Side-chain requirements of a nanobody directed against a YbaB/EbfC family protein

The target was a YbaB/EbfC DNA-binding family protein from Tsukamurella, with the sequence: MSIATSTNGGLRVRANDQGTPLQITIEPGELRREPQELANAIVRLCAEAATSAGLARRAELERAGVAEPVLRALRLPEPPPRTPSAVVDEGIDSWLRRG

The starting nanobody, numbered sequentially rather than by an antibody scheme, had the sequence: QVQLVESGGGLVQAGGSLRLSCAASRYTFDGILVAWFRRAPGKEREFVAAIFPVIGLTYYADSVKGRFTISRDHAKNTVSLQMNSLRPEDTAVYYCAIALTIGPNTPTSDVAYWGQGTRVTVSA

All structures and effects on binding described here were computed, and none has been tested by experiment.

In the first round, the binder mutations I32L+V54A were predicted to enhance affinity for the target. Position 32 in CDR1 only grazed target L31, whether it held isoleucine or leucine. In CDR2, V54 had rested against target A39, whereas the smaller alanine lay at the edge of contact with target A39 and V43. Binder F52 and I55 now reached target V43, and binder T28 met target P35. Trimming position 54 may have let CDR2 settle closer to the target helix, although neither mutation was tested alone. The double mutant became the baseline.

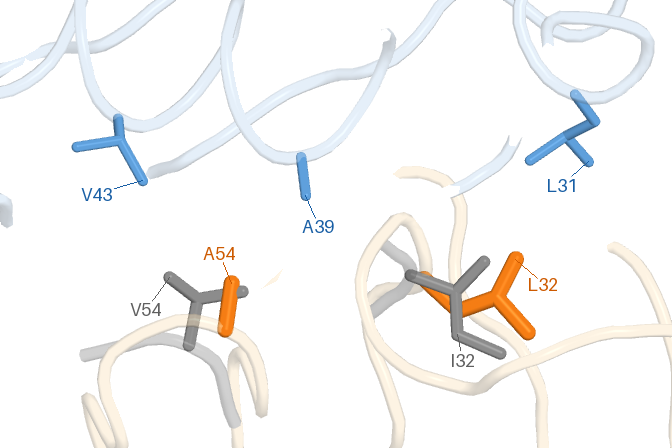
Binder mutations I32L+V54A near target L31, A39 and V43, with old side chains in gray, new ones in orange and target residues in blue. Only one of the repeated predictions is pictured each time, with dashes for its possible hydrogen bonds; a bond that most other predictions lack is treated as absent in the text.

Round 2 introduced A54G+L100V, which gave a binder expected to be far poorer than the baseline. In CDR3, L100 had formed a backbone hydrogen bond with target I26 and laid its side chain against target P28 and L31. The variant could not be placed reliably on the target. Valine may have been too short for that hydrophobic patch, or glycine may have made CDR2 too flexible. Neither mutation was kept.

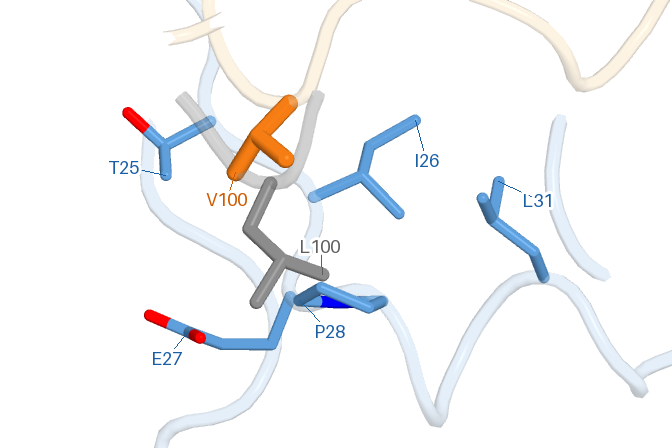
The binder mutation L100V beside target I26, P28 and L31.

Variant F52L, assessed in round 3, showed a large loss in predicted affinity. The CDR2 phenylalanine had bridged target I24, on a strand, and target I42 and V43, on a helix. With leucine, no dependable complex emerged, which suggested that its size or shape suited this nonpolar surface poorly. F52 was retained.

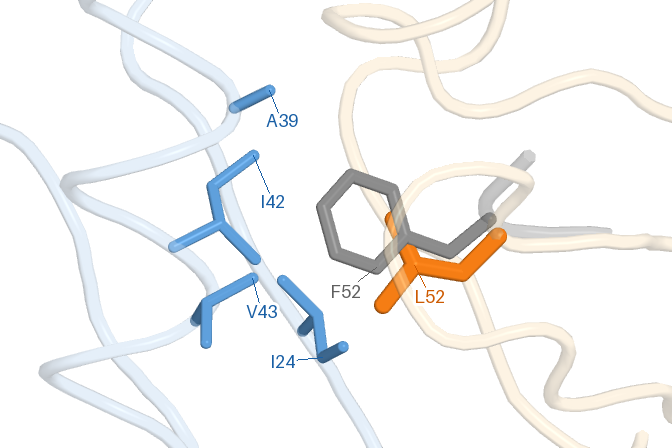
The binder mutation F52L among target I24, A39, I42 and V43.

With G103F in place in round 4, the binder was predicted to fall far short of the baseline. The CDR3 glycine had only brushed target L22 and Q23. Phenylalanine leaned on target Q23, and binder Y59 gained a hydrogen bond to the backbone of target L22, while binder T28 parted from target P35. These contacts did not readily explain so large a penalty, and the mutation was dropped.

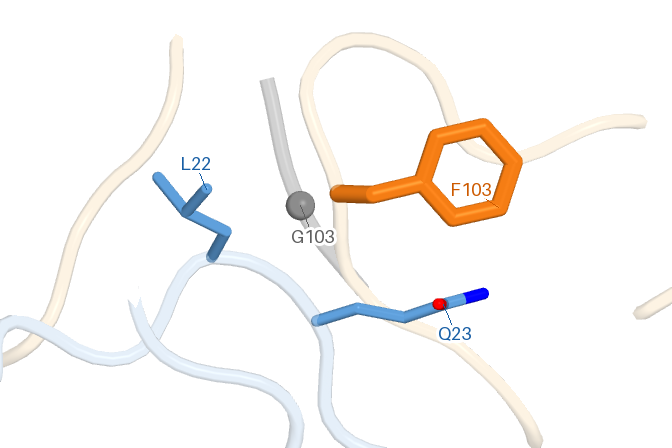
The binder mutation G103F next to target L22 and Q23.

Modeling in round 5 suggested that I55D greatly loosened binding relative to the baseline. The CDR2 isoleucine had lain against target V43, and the aspartate variant had no well-defined position on the target. A carboxylate is costly to strip of water beside a nonpolar side chain, which probably contributed. The baseline was unchanged.

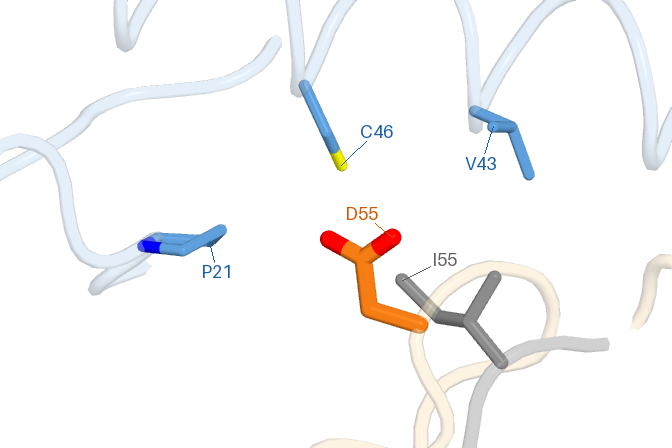
The I55D variant laid onto the earlier design's pose, with target P21, V43 and C46.

In round 6, D30I+F52I was roughly neutral with respect to predicted affinity. Binder D30 had skimmed target Q36 and A39, whereas I30 made nonpolar contact with target P35 and A39. Binder I52 held on to target I24 but no longer reached target I42 or V43. Elsewhere, binder A54 closed onto target A39, and binder I102 lost its packing against target I24. Gains in CDR1 may have offset the missing ring, or isoleucine may have fitted position 52 better than leucine had. The pair was not carried forward.

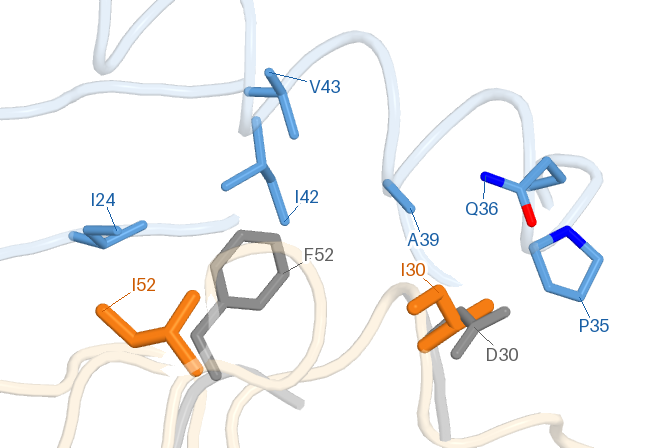
Binder mutations D30I+F52I with target I24, P35, Q36, A39, I42 and V43.

Round 7 placed Y27F+G103L in the binder, which was then expected to bind far more poorly than the baseline. Y27 in CDR1 had rested on target P35, and binder G103 had sat lightly beside target L22 and Q23. No trustworthy arrangement was found for the variant, and the loss of the tyrosine hydroxyl could not be separated from the added bulk in CDR3. Both mutations were discarded.

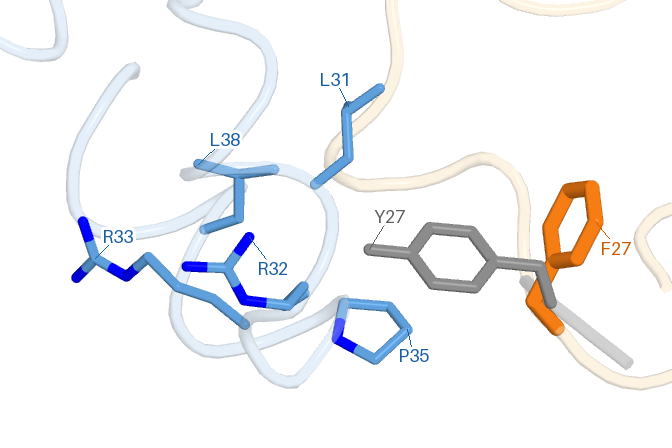
The binder mutation Y27F near target L31, P35 and L38.

For variant G31W, in round 8, the computed result was a large loss in affinity. This CDR1 glycine had been loosely surrounded by target I26, P35, L38, A39 and I42. Such close quarters probably left no room for an indole ring, consistent with the lack of a convincing modeled complex. Glycine stayed in the baseline.

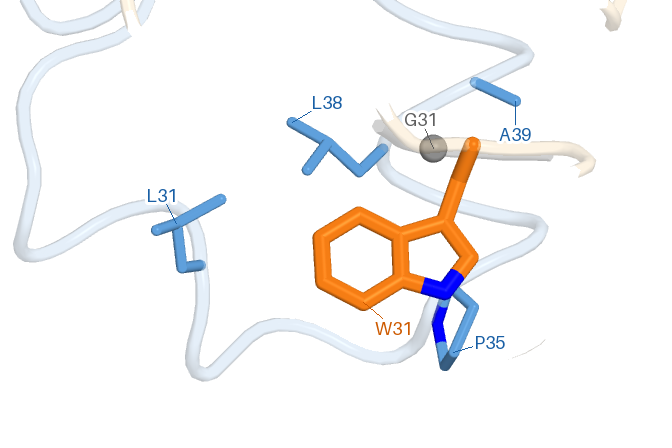
The binder mutation G31W facing target L31, P35, L38 and A39.

Carrying F52L+T106I in round 9, the binder was predicted to underperform the baseline by a wide margin. Binder F52 had covered target I24, I42 and V43, while T106 in CDR3 had made no consistent contact, and the variant's binding mode was unresolved. F52L alone had been enough to produce this result, so T106I evidently offered no rescue. The pair was set aside.

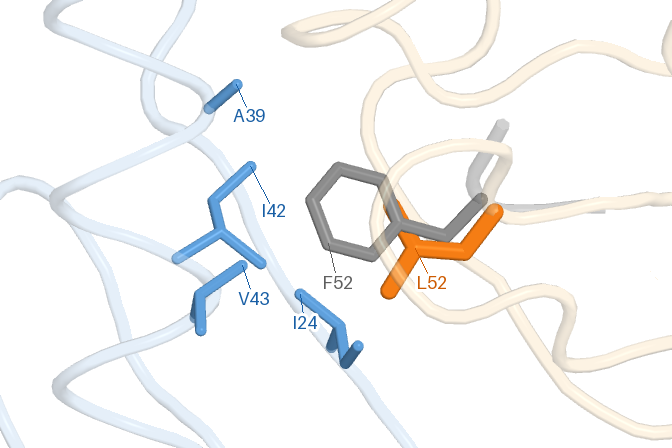
The F52L mutation of the binder's F52L+T106I pair, with target I24, A39, I42 and V43.

The modeled complex in round 10 suggested that I102V loosened binding. Both CDR3 residues formed a backbone hydrogen bond with target I24 and packed against it, but in the variant binder T28 lost contact with target P35. Valine has one carbon fewer and may have filled the space beside the target strand less completely. Isoleucine was kept.

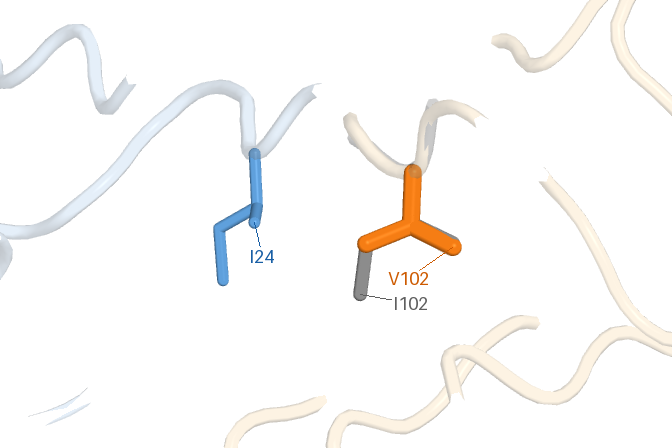
The binder mutation I102V against target I24.

The D30R+L32I mutations of round 11 left predicted affinity about the same. Where binder D30 had been marginal, arginine lay along target Q36 and hydrogen-bonded to it, a gain perhaps canceled by the cost of ordering a long side chain. Binder I32 only skirted target L31 and L38. Tolerance of this reversion hinted that V54A had mattered more in the first round, though the arginine could have masked a loss. The baseline stood.

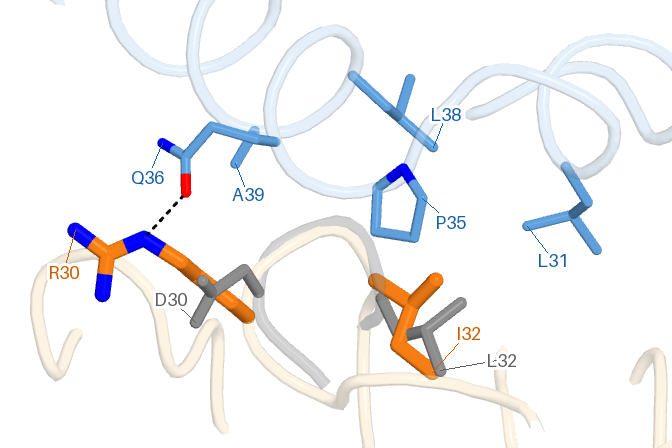
Binder mutations D30R+L32I near target L31, Q36, L38 and A39.

Round 12 introduced L33I, giving a binder expected to be better than the baseline. Both side chains at this CDR1 position sat on target I24 and I26, and the changes in contact arose in and around CDR2. Binder I55 moved from target V43 to P21, binder L57 moved from target P21 to I24, and binder F52 gave up target V43. The hydrogen bond from binder Y59 to the backbone of target L22 also appeared. The β-branched isoleucine may have seated the nanobody more favorably along the target strand. L33I was added to the baseline.

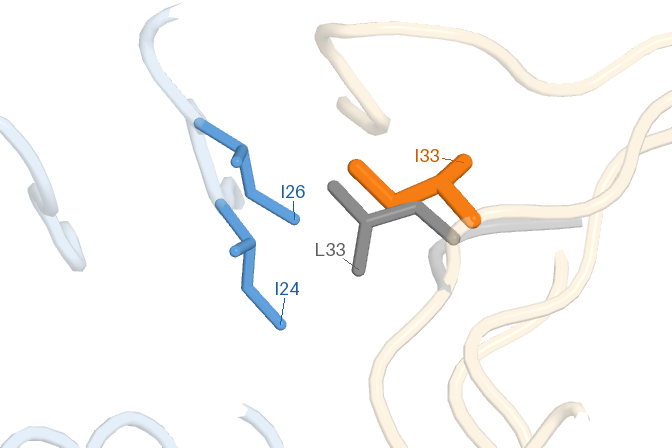
The binder mutation L33I against target I24 and I26.

Variant I55L, compared with this baseline in round 13, showed a large loss in computed affinity. Isoleucine had contacted target P21, whereas leucine turned to target V43 and C46. Binder L57 lost target I24, and binder T101 gained target T25. The altered branching may have drawn CDR2 away from the strand, so hydrophobicity alone seemed insufficient here. The mutation was rejected.

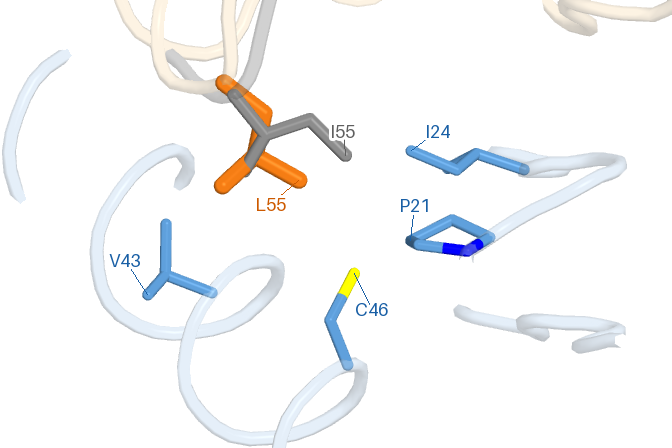
The binder mutation I55L among target P21, I24, V43 and C46.

With I55K in place in round 14, the binder was predicted to trail far behind the baseline. Lysine replaced a side chain that had rested on target P21, and the variant found no credible docking position. Together with I55D, this suggested that the largely nonpolar site disfavored charge of either sign. I55 remained.

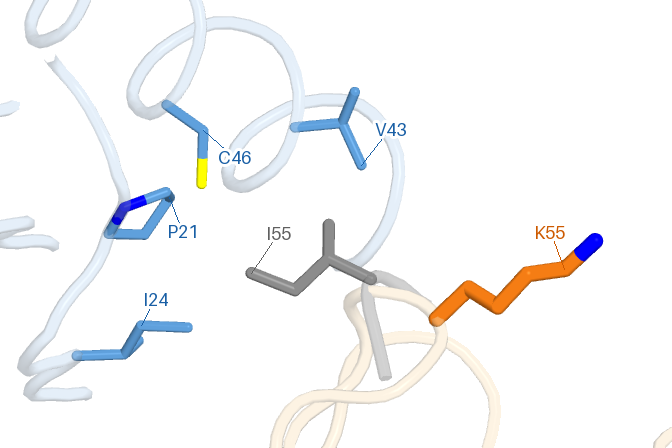
The I55K variant laid onto the earlier design's pose, with target P21, I24, V43 and C46.

In round 15, modeling suggested that G31S+T101V greatly weakened binding. Binder G31 had faced the target helix at close range, and binder T101 had lain against target Q23, but the variant's contacts could not be assigned with confidence. Even serine may have crowded position 31, or the threonine hydroxyl may have been useful beside a polar glutamine. Neither mutation was isolated or kept.

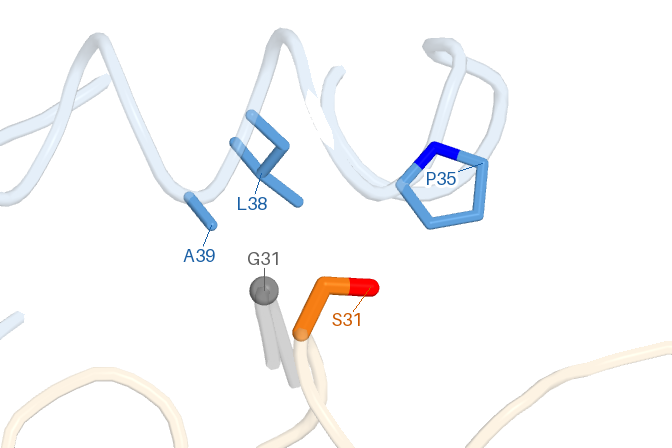
The binder mutation G31S near target P35, L38 and A39.

The Y113N mutation of round 16 was predicted to be about neutral for affinity. The CDR3 tyrosine had made only glancing contact with target L31, and asparagine had no persistent partner on the target. The ring therefore seemed to add little at this edge of the interface. The baseline was left as it was.

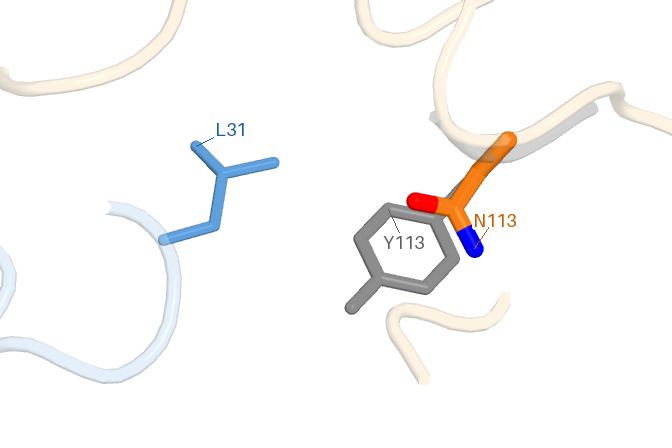
The binder mutation Y113N near target L31.

Round 17 introduced G103I, and the binder was expected to be on par with the baseline. Isoleucine packed against target Q23, which glycine had merely approached, and binder I55 gained contact with target C46. Position 103 could thus accept a sizable side chain, although the contacts did not show why isoleucine was tolerated when phenylalanine was not. The mutation was not adopted.

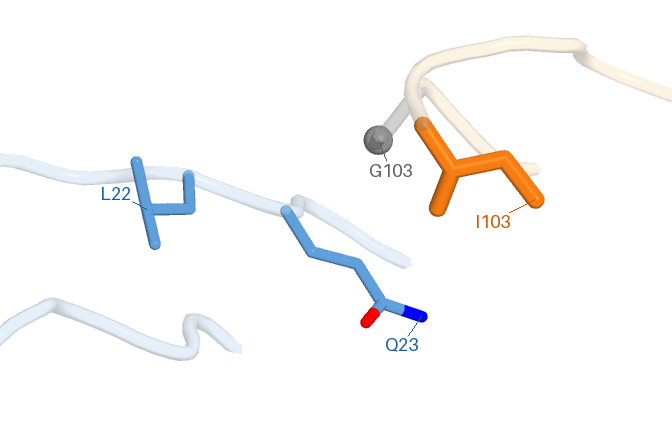
The binder mutation G103I next to target L22 and Q23.

The best design overall was that of round 12, carrying I32L+L33I+V54A. It was predicted to bind far better than the starting nanobody, with an interface modeled at moderate confidence. Its sequence was: QVQLVESGGGLVQAGGSLRLSCAASRYTFDGLIVAWFRRAPGKEREFVAAIFPAIGLTYYADSVKGRFTISRDHAKNTVSLQMNSLRPEDTAVYYCAIALTIGPNTPTSDVAYWGQGTRVTVSA

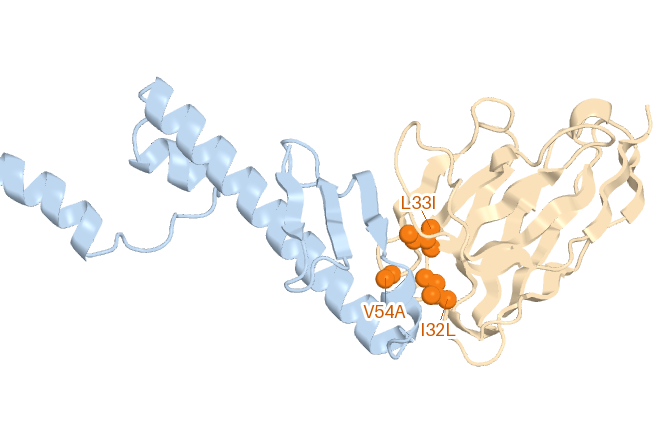
The whole final complex, with the target in pale blue, the binder in pale orange and the side chains that differ from the start as orange spheres.

Taken together, the predictions favored a binder that paired with the target's strand and covered the adjoining nonpolar surface with closely fitted side chains. Binder L100 and I102 supplied backbone hydrogen bonds to target I26 and I24, respectively, with binder T101 against target Q23 and binder Y59 bonded to the backbone of target L22. Binder I33, F52 and L57 gathered around target I24, with F52 extending to target I42. Binder Y27, I55 and L100 rested on target P35, P21 and P28, respectively.

In the binder, the predictions favored isoleucine at positions 33, 55 and 102, phenylalanine over leucine at 52, glycine at 31 and, less certainly, alanine at 54 and leucine at 100. They disfavored charge or leucine at 55, bulk at 31, shortening at 102 and phenylalanine at 103. Positions 30, 32 and 113 appeared more permissive. Added contacts did not reliably improve predicted affinity, whereas the branching of a hydrophobic side chain could shift it in either direction.